Target, the ATP-dependent Clp protease adapter protein ClpS: MLIGSILKTKPIESPMNTRMCKQKNGEPLALIGQPDVDWELDTHLDQVEETEEESLWRVIIHNDDVTPMEFVVMILQRIFELLPLQAEHVMIMAHYTGMAYVCTLPLSEAKSRVGKAHFAAQLEGYPLRFTIEPE

Starting design, a 72-residue minibinder with three helices: QLSEAELRRALRRIDREERRINRLARSGAPEAEVRRRYRDLLRRAISVMKRFKGRRDDRFMRYFEALERELQ

Structure prediction before any mutation:
Amino acid sequence: MLIGSILKTKPIESPMNTRMCKQKNGEPLALIGQPDVDWELDTHLDQVEETEEESLWRVIIHNDDVTPMEFVVMILQRIFELLPLQAEHVMIMAHYTGMAYVCTLPLSEAKSRVGKAHFAAQLEGYPLRFTIEPE
Amino acid sequence: QLSEAELRRALRRIDREERRINRLARSGAPEAEVRRRYRDLLRRAISVMKRFKGRRDDRFMRYFEALERELQ
């Protein structure tokens, strides 16, 4: 994967410019007791969805002397969804400070992605480790 | 040439700039501007790394020299 082709800026706009569709990955936002259709009755801006979010946790990568640099970059990009230049930067920071910040995620998602990363590393025999800590 | 303390300060400045670039990207800055800023940031990080003599790793340095050539 080449660096120049991988810097894509994601729009960071509020998702509520259109009536209440927050569906990603094809899954409808069908909640208990309400269909996706409730928006016809609402006026203007009723549909800022207000939900309690799970607590946020920081994912930290730890340096080791065995795991190949290319594997680390792949894990950071594929499992933690960093931009390619971000992944390179995180690897530099880990190398020189012993550990580096990767990203911040809700607790359940952080555990899931760290587990996937550890499993992938284990399959290759690499000692690559991530930890999580409350934000 | 950098001492370990100077390296840490330089890396902290680089980390702050990365966070600034991320905020710009989230706020809708043009993709080309975001890409340029990340490229400059990564070049700066490689430059800092080259000036620090306490952790020289030839494989690591060759990797990032190749990356630097791709950045121009």
């Amino acid at each position: 994967m080449l660096i120049g082709s991988i810097l894509k800026t994601k729009p960071i706009e509020s998702p509520m410019n259109t009536r209440m569709c927050k569906q990603k990955n094809g899954e409808p936002l069908a909640l208990i007791g309400q269909p996706d259709v409730d928006w016809e009755l609402d006026t203007h801006l009723d549909q800022v969805e207000e939900t309690e979010e799970e607590s946020l946790w920081r994912v930290i990568i730890h340096n080791d002397d065995v795991t190949p640099m290319e594997f680390v970059v792949m894990i950071l990009q594929r499992i933690f969804e960093l931009l390619p230049l971000q992944a390179e930067h995180v690897m530099i920071m880990a190398h020189y400070t012993g550990m580096a910040y990767v990203c911040t995620l809700p607790l359940s998602e952080a555990k899931s992605r760290v587990g996937k990363a550890h499993f992938a590393a284990q399959l290759e025999g690499y000692p690559l480790r991530f930890t999580i800590e409350p934000e | 040439q950098l001492s370990e303390a100077e390296l840490r300060r330089a890396l902290r400045r680089i980390d702050r700039e990365e966070r600034r670039i991320n905020r710009l990207a989230r706020s809708g800055a043009p993709e080309a501007e975001v890409r340029r800023r990340y490229r400059d940031l990564l070049r700066r990080a490689i430059s800092v790394m080259k000036r620090f003599k306490g952790r020289r790793d030839d494989r690591f340095m060759r990797y990032f020299e190749a990356l630097e050539r791709e950045l121009q």

The site centred on a ClpS helix bearing Leu85, Gln86, Glu88, His89, Ile92, Met93 and Tyr96, with Met69 and a strand carrying Tyr101 nearby. The binder's first helix met His89 and Met93, its second ran from Leu85 to Tyr96, and its third covered Met69, Glu88 and Ile92. All structures and binding outcomes here were computed, and none was measured. Each step began from the running best, initially the starting design.

## Step 1: Met49→Gln and Arg55→Leu

Introduced into the binder, these mutations compromised the predicted affinity. Met49 in helix 2 and Arg55 in the following loop had both rested against target Tyr96, and Arg55 had hydrogen-bonded to the backbone of His95 and Tyr96. The variant could not be placed reliably, so a lost hold on Tyr96 was only a plausible explanation.

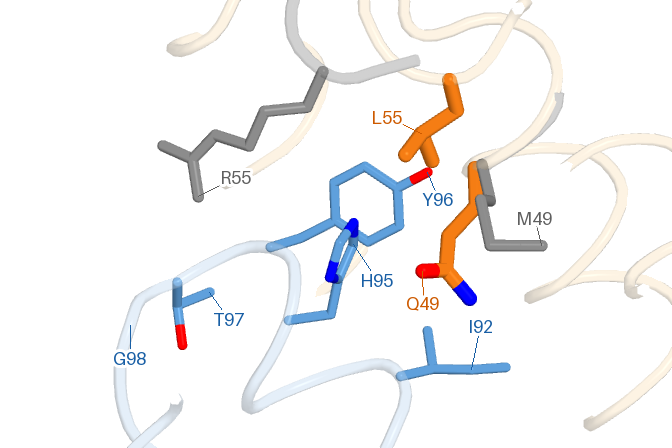
Met49→Gln and Arg55→Leu overlaid on the earlier pose near target His95 and Tyr96, with old side chains gray, new ones orange and target residues blue. Throughout, dashed lines are the polar contacts of just the one model drawn; only those that persist from model to model count as bonds in the text.

## Step 2: Arg26→Tyr and Arg35→Leu

According to the model, this pair likely had no effect on binding. Neither arginine had made a lasting contact. Tyr26 in helix 1 reached target Met20 and Leu35 in helix 2 grazed Leu85, but the pose shifted and binder Arg55 left Tyr96, perhaps cancelling any gain.

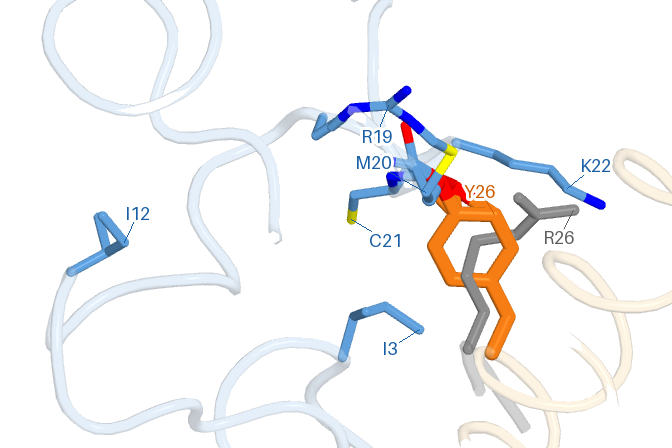
Arg26→Tyr near target Arg19, Met20 and Cys21.

## Step 3: Tyr63→Arg

On this prediction, the mutation would leave binding about the same. In helix 3, arginine kept tyrosine's packing against target Met69, Glu88 and Met91, and replaced its hydrogen bond to Glu88 with salt bridges to target Glu70 and Glu88. The charge suited this acidic patch, but the binder moved, and its Ile14 and Glu18 stopped packing against His89.

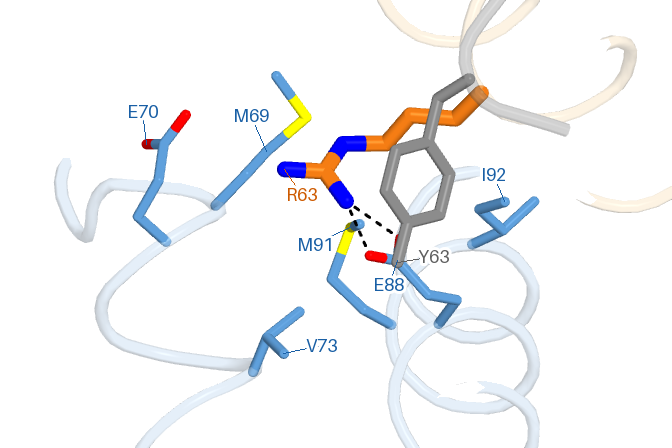
Tyr63→Arg among target Met69, Glu70 and Glu88, with the old binder overlaid on the new pose.

## Step 4: Arg26→Thr and Glu70→Tyr

These mutations seemed not to matter for predicted binding. Neither binder position, in helices 1 and 3 respectively, engaged ClpS steadily before or after. A shifted pose brought binder Leu11 onto target Tyr96 and paired binder Glu18 with target Arg19, while Ile14 lost target His89.

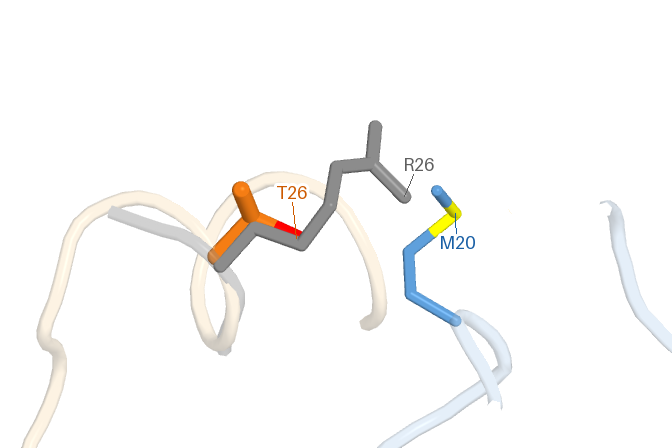
Arg26→Thr near target Met20, with the old binder overlaid on the new pose.

## Step 5: Leu7→Ala and Leu67→Ile

Together, these mutations likely made a looser binder than the running best. Leu7 in helix 1 had brushed target Tyr96, and Leu67 in helix 3 had lain against Glu88. Shortening one side chain or moving the other's branch point may have spoiled the fit, but no dependable pose emerged to show how.

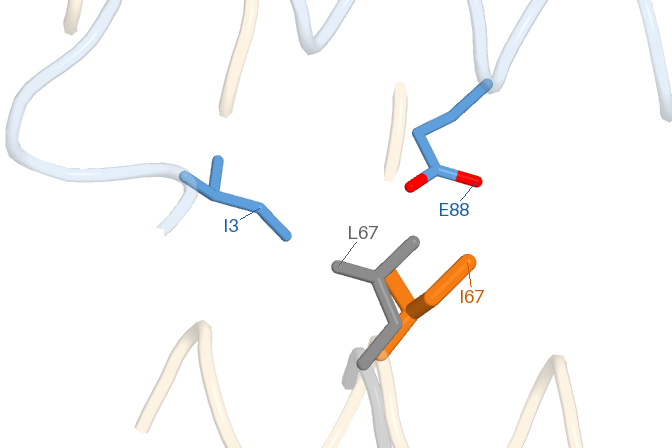
Leu67→Ile overlaid on the earlier pose near target Ile3 and Glu88.

## Step 6: Met49→Glu and Tyr63→Met

With these mutations in the binder, the computed affinity fell, and the pose was again uncertain. Glutamate put a charge where Met49 had met the ring of target Tyr96, and methionine could not reproduce Tyr63's hydrogen bond to Glu88. As in step 1, a polar residue at 49 accompanied a decline, but its effect was not isolated.

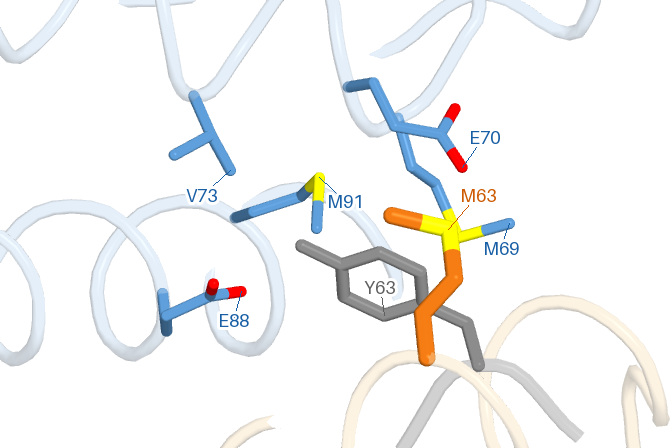
Tyr63→Met overlaid on the earlier pose near target Met69, Glu70 and Glu88.

## Step 7: Glu18→Tyr and Ala45→Ile

From what the model said, this pair likely enhanced binding greatly, and the variant became the running best. Glu18 in helix 1 had engaged only target His89. In a shifted pose, Tyr18 packed among Gln86, His89, Val90 and Tyr101 and hydrogen-bonded to Gln86 and the Val102 backbone. A ring tipped with a hydroxyl appeared well suited to this space between target helix and strand.

In helix 2, Ile45 pressed against target Ile92 and Met93, where alanine had hardly reached the surface. This step alone could not divide the credit.

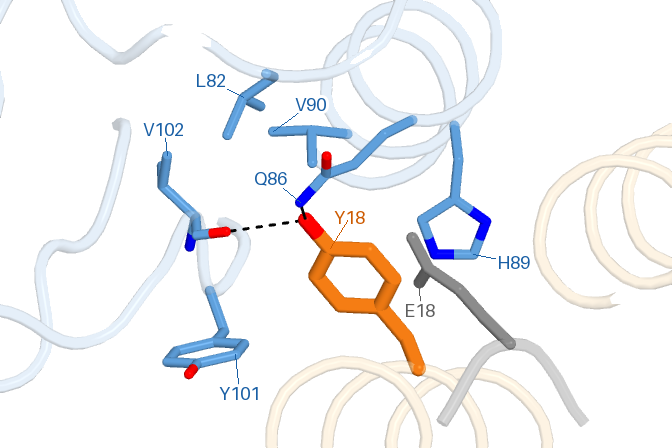
Glu18→Tyr among target Gln86, His89, Val90, Tyr101 and Val102.

## Step 8: Asp15→Ser and Ile45→Phe

As predicted here, these mutations would make binding far weaker. Position 15 in helix 1 made only glancing contacts either way. Phe45 added target His89 to its neighbours, but binder Leu42 lost Glu88 and Tyr63 lost Met69. The bulky ring may have propped the surfaces apart, although serine could have contributed.

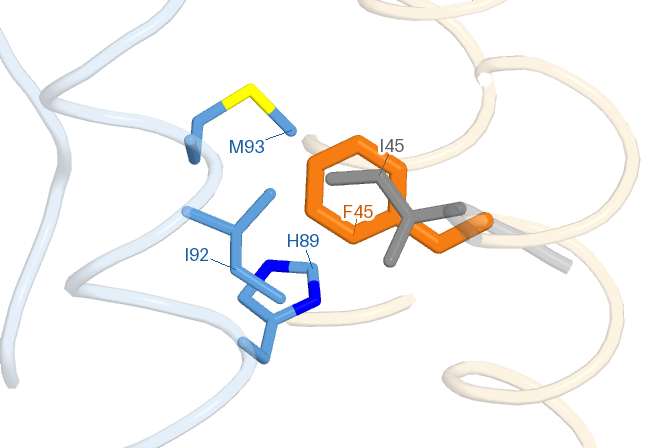
Ile45→Phe against target His89, Ile92 and Met93.

## Step 9: Asn22→Glu and Arg35→Leu

This pair seemed to hurt modelled binding. In helix 1, Glu22 exchanged asparagine's packing against target Tyr101 for a hydrogen bond. Leu35 reached target Met16, while binder Leu71 lost Leu85. The cost of shielding a new charge from water was one possible cause, but the contacts did not settle it.

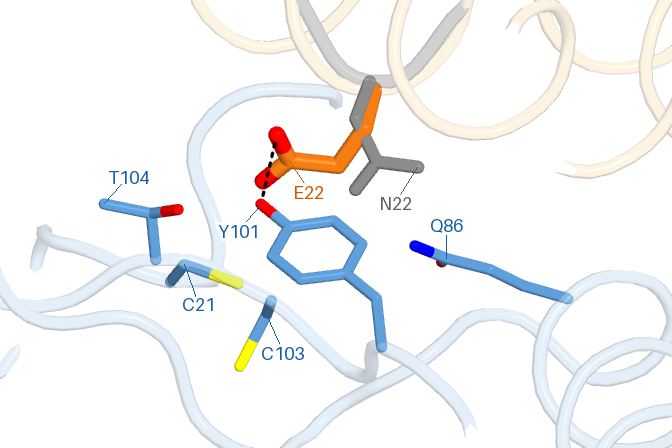
Asn22→Glu near target Gln86 and Tyr101, with the old binder overlaid on the new pose.

## Step 10: Ile45→Ala

This mutation likely made a tighter binder than the running best, and it was carried forward. Alanine only skimmed target Ile92, and some packing elsewhere was lost, yet binder Leu7 and Leu11 settled onto Tyr96 and Asp15 hydrogen-bonded to His89. A small residue at 45 apparently let helix 1 sit better. Tyr18 was now the sole difference from the start, which assigned it the gain of step 7.

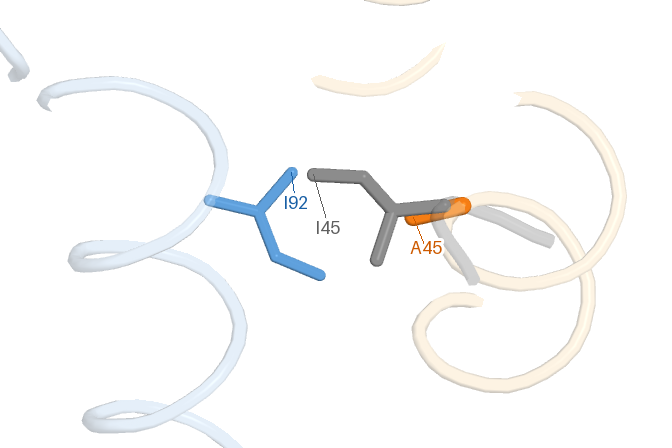
Ile45→Ala beside target Ile92, with the old binder overlaid on the new pose.

## Step 11: Arg43→Lys and Phe64→Leu

Introduced together, these mutations conserved the expected affinity. Position 43 in helix 2 stayed clear of ClpS. In helix 3, Phe64 had covered target Glu88, Met91 and Ile92, whereas the smaller leucine retained only Ile92. New packing by binder Leu41 and Leu42 against His89 may have compensated.

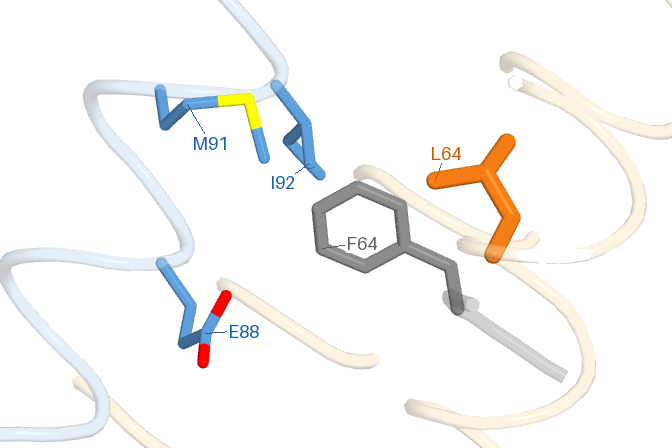
Phe64→Leu beside target Glu88, Met91 and Ile92.

## Step 12: Phe60→Ser

By the model's account, this mutation likely diminished binding. Phe60 in helix 3 had nestled among target Met69, Ile92, His95 and Tyr96, and serine reached only Met69. Binder Leu7 and Leu11 also lost Tyr96. A small polar side chain presumably left this largely hydrophobic hollow unfilled.

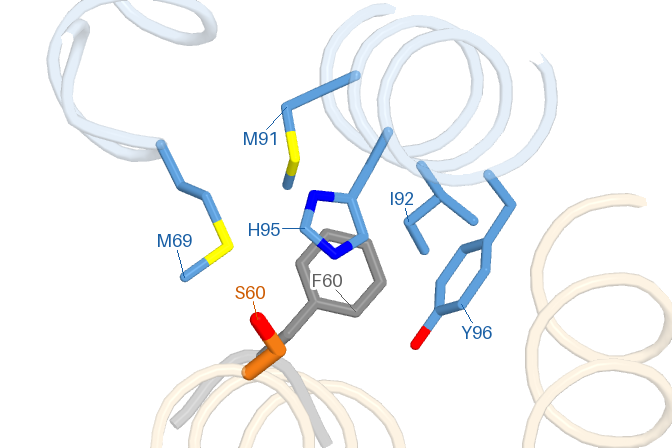
Phe60→Ser among target Met69, Ile92, His95 and Tyr96.

## Step 13: Arg35→Glu

On this prediction, reversing the charge would make binding much the same. Arginine had brushed target Leu83 and Leu85, and glutamate still brushed Leu85. At this edge of the interface, charge appeared to count for little.

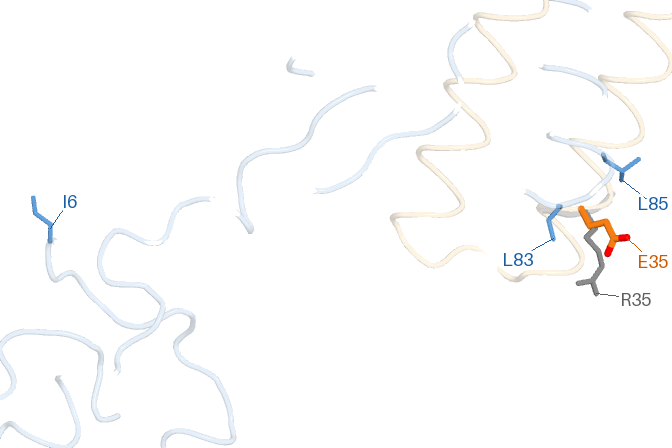
Arg35→Glu near target Leu83 and Leu85.

## Step 14: Arg43→Lys

Taken alone, this mutation seemed not to matter for computed binding. It preserved the positive charge, and neither side chain held on to the target.

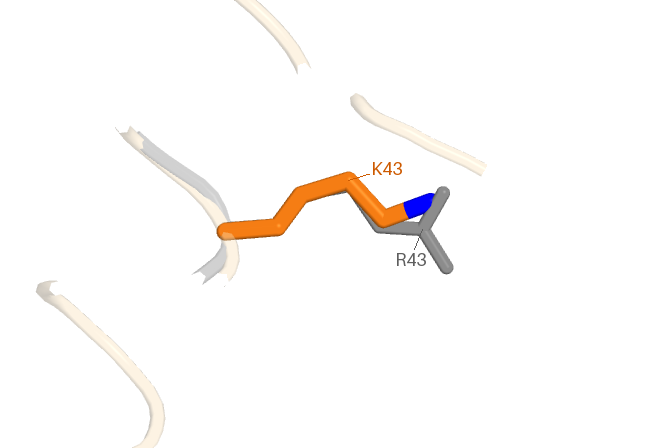
Arg43→Lys, with no target residue near enough to draw.

## Step 15: Phe64→Leu

This mutation likely made the binder neither tighter nor looser than the running best. As in step 11, leucine kept target Ile92, binder Leu41 and Leu42 gained His89, and Asp15 lost its hydrogen bond to that histidine. The rearrangement therefore did not need Lys43.

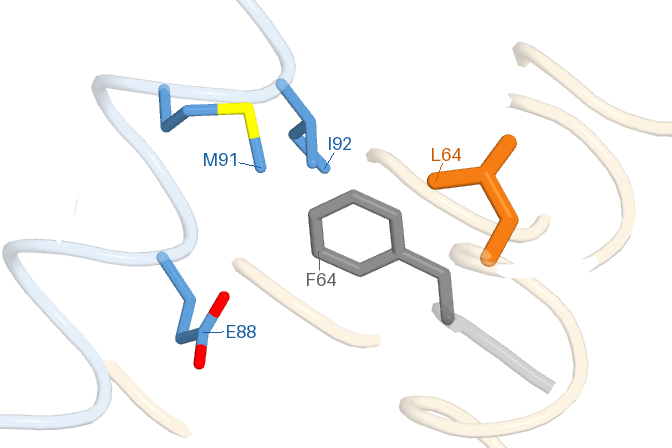
Phe64→Leu alone, near target Glu88, Met91 and Ile92.

## Step 16: Arg19→Val

Placed in the binder's first helix, this mutation left the predicted affinity essentially unchanged. Valine kept the packing against target Tyr101 and removed a positive charge near target Arg58, suggesting that the repulsion had cost little.

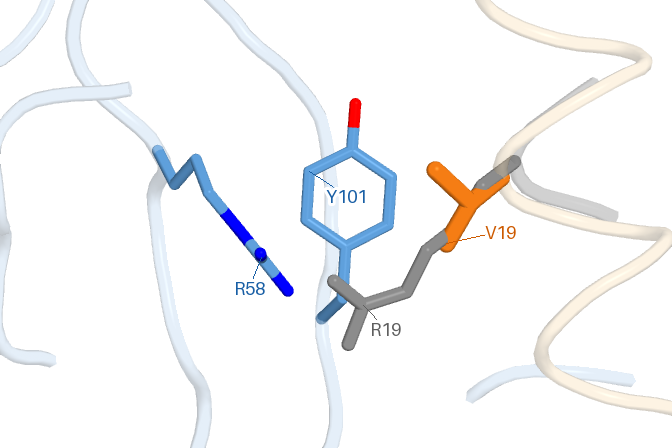
Arg19→Val near target Arg58 and Tyr101.

## Step 17: Asp15→Asn and Tyr18→Leu

The model indicated that this pair likely diminished binding sharply. Leu18 retained only target His89, losing tyrosine's hydrogen bonds and its reach to the strand. Asn15 lacked aspartate's bond to His89, and in the shifted pose binder Tyr38 lost its bond to Gln86. Earlier steps pointed to the missing tyrosine as a cause, though the two mutations were not separated.

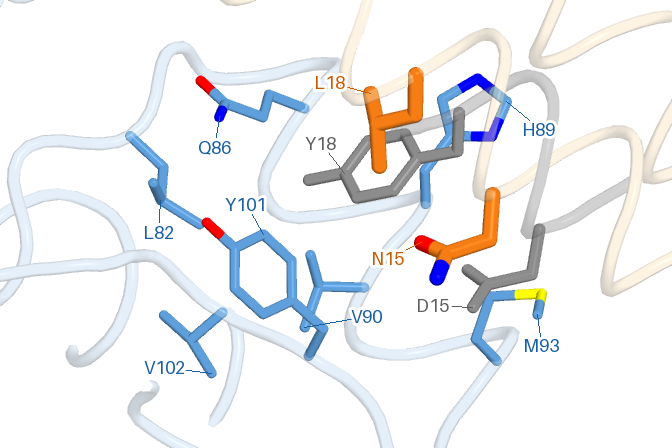
Tyr18→Leu and Asp15→Asn near target Gln86, His89, Met93 and Tyr101.

## What ClpS wants from a binder

The best design overall came from step 10: QLSEAELRRALRRIDREYRRINRLARSGAPEAEVRRRYRDLLRRAISVMKRFKGRRDDRFMRYFEALERELQ

It differed from the start only by Glu18→Tyr and was predicted to bind far better, with a confidently modelled interface.

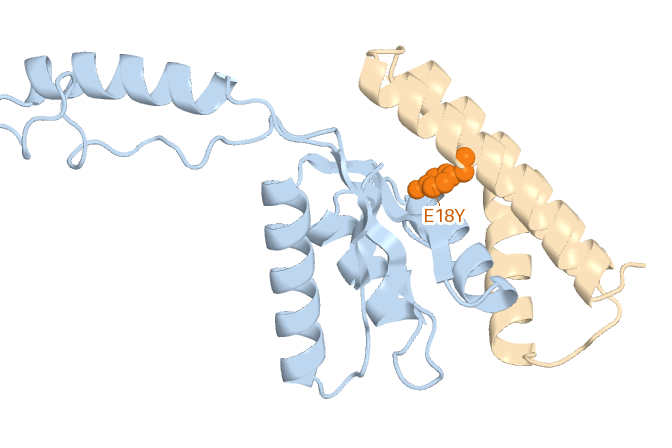
The final complex, with ClpS pale blue, the binder pale orange and the Glu18→Tyr side chain as orange spheres.

The predictions favored, above all, tyrosine at binder position 18, with its ring against target His89, Val90 and Tyr101 and its hydroxyl bonding to Gln86 and the Val102 backbone. They also favored a large hydrophobic residue at 60, facing Met69, Ile92 and Tyr96, and a small one at 45. Binder Leu7, Leu11, Met49 and Leu67 supplied further packing, and Asp15 and Tyr38 supplied hydrogen bonds, although none of these was tested alone.

Position 63 accepted tyrosine or arginine, both able to bond to target Glu88, and position 64 accepted phenylalanine or leucine against Ile92. Changes at binder positions 19, 26, 35 and 43 offered no predicted gain. The predictions argued against bulk at 45 and a small polar residue at 60 and, less certainly, against leucine at 18 or polar residues at 49.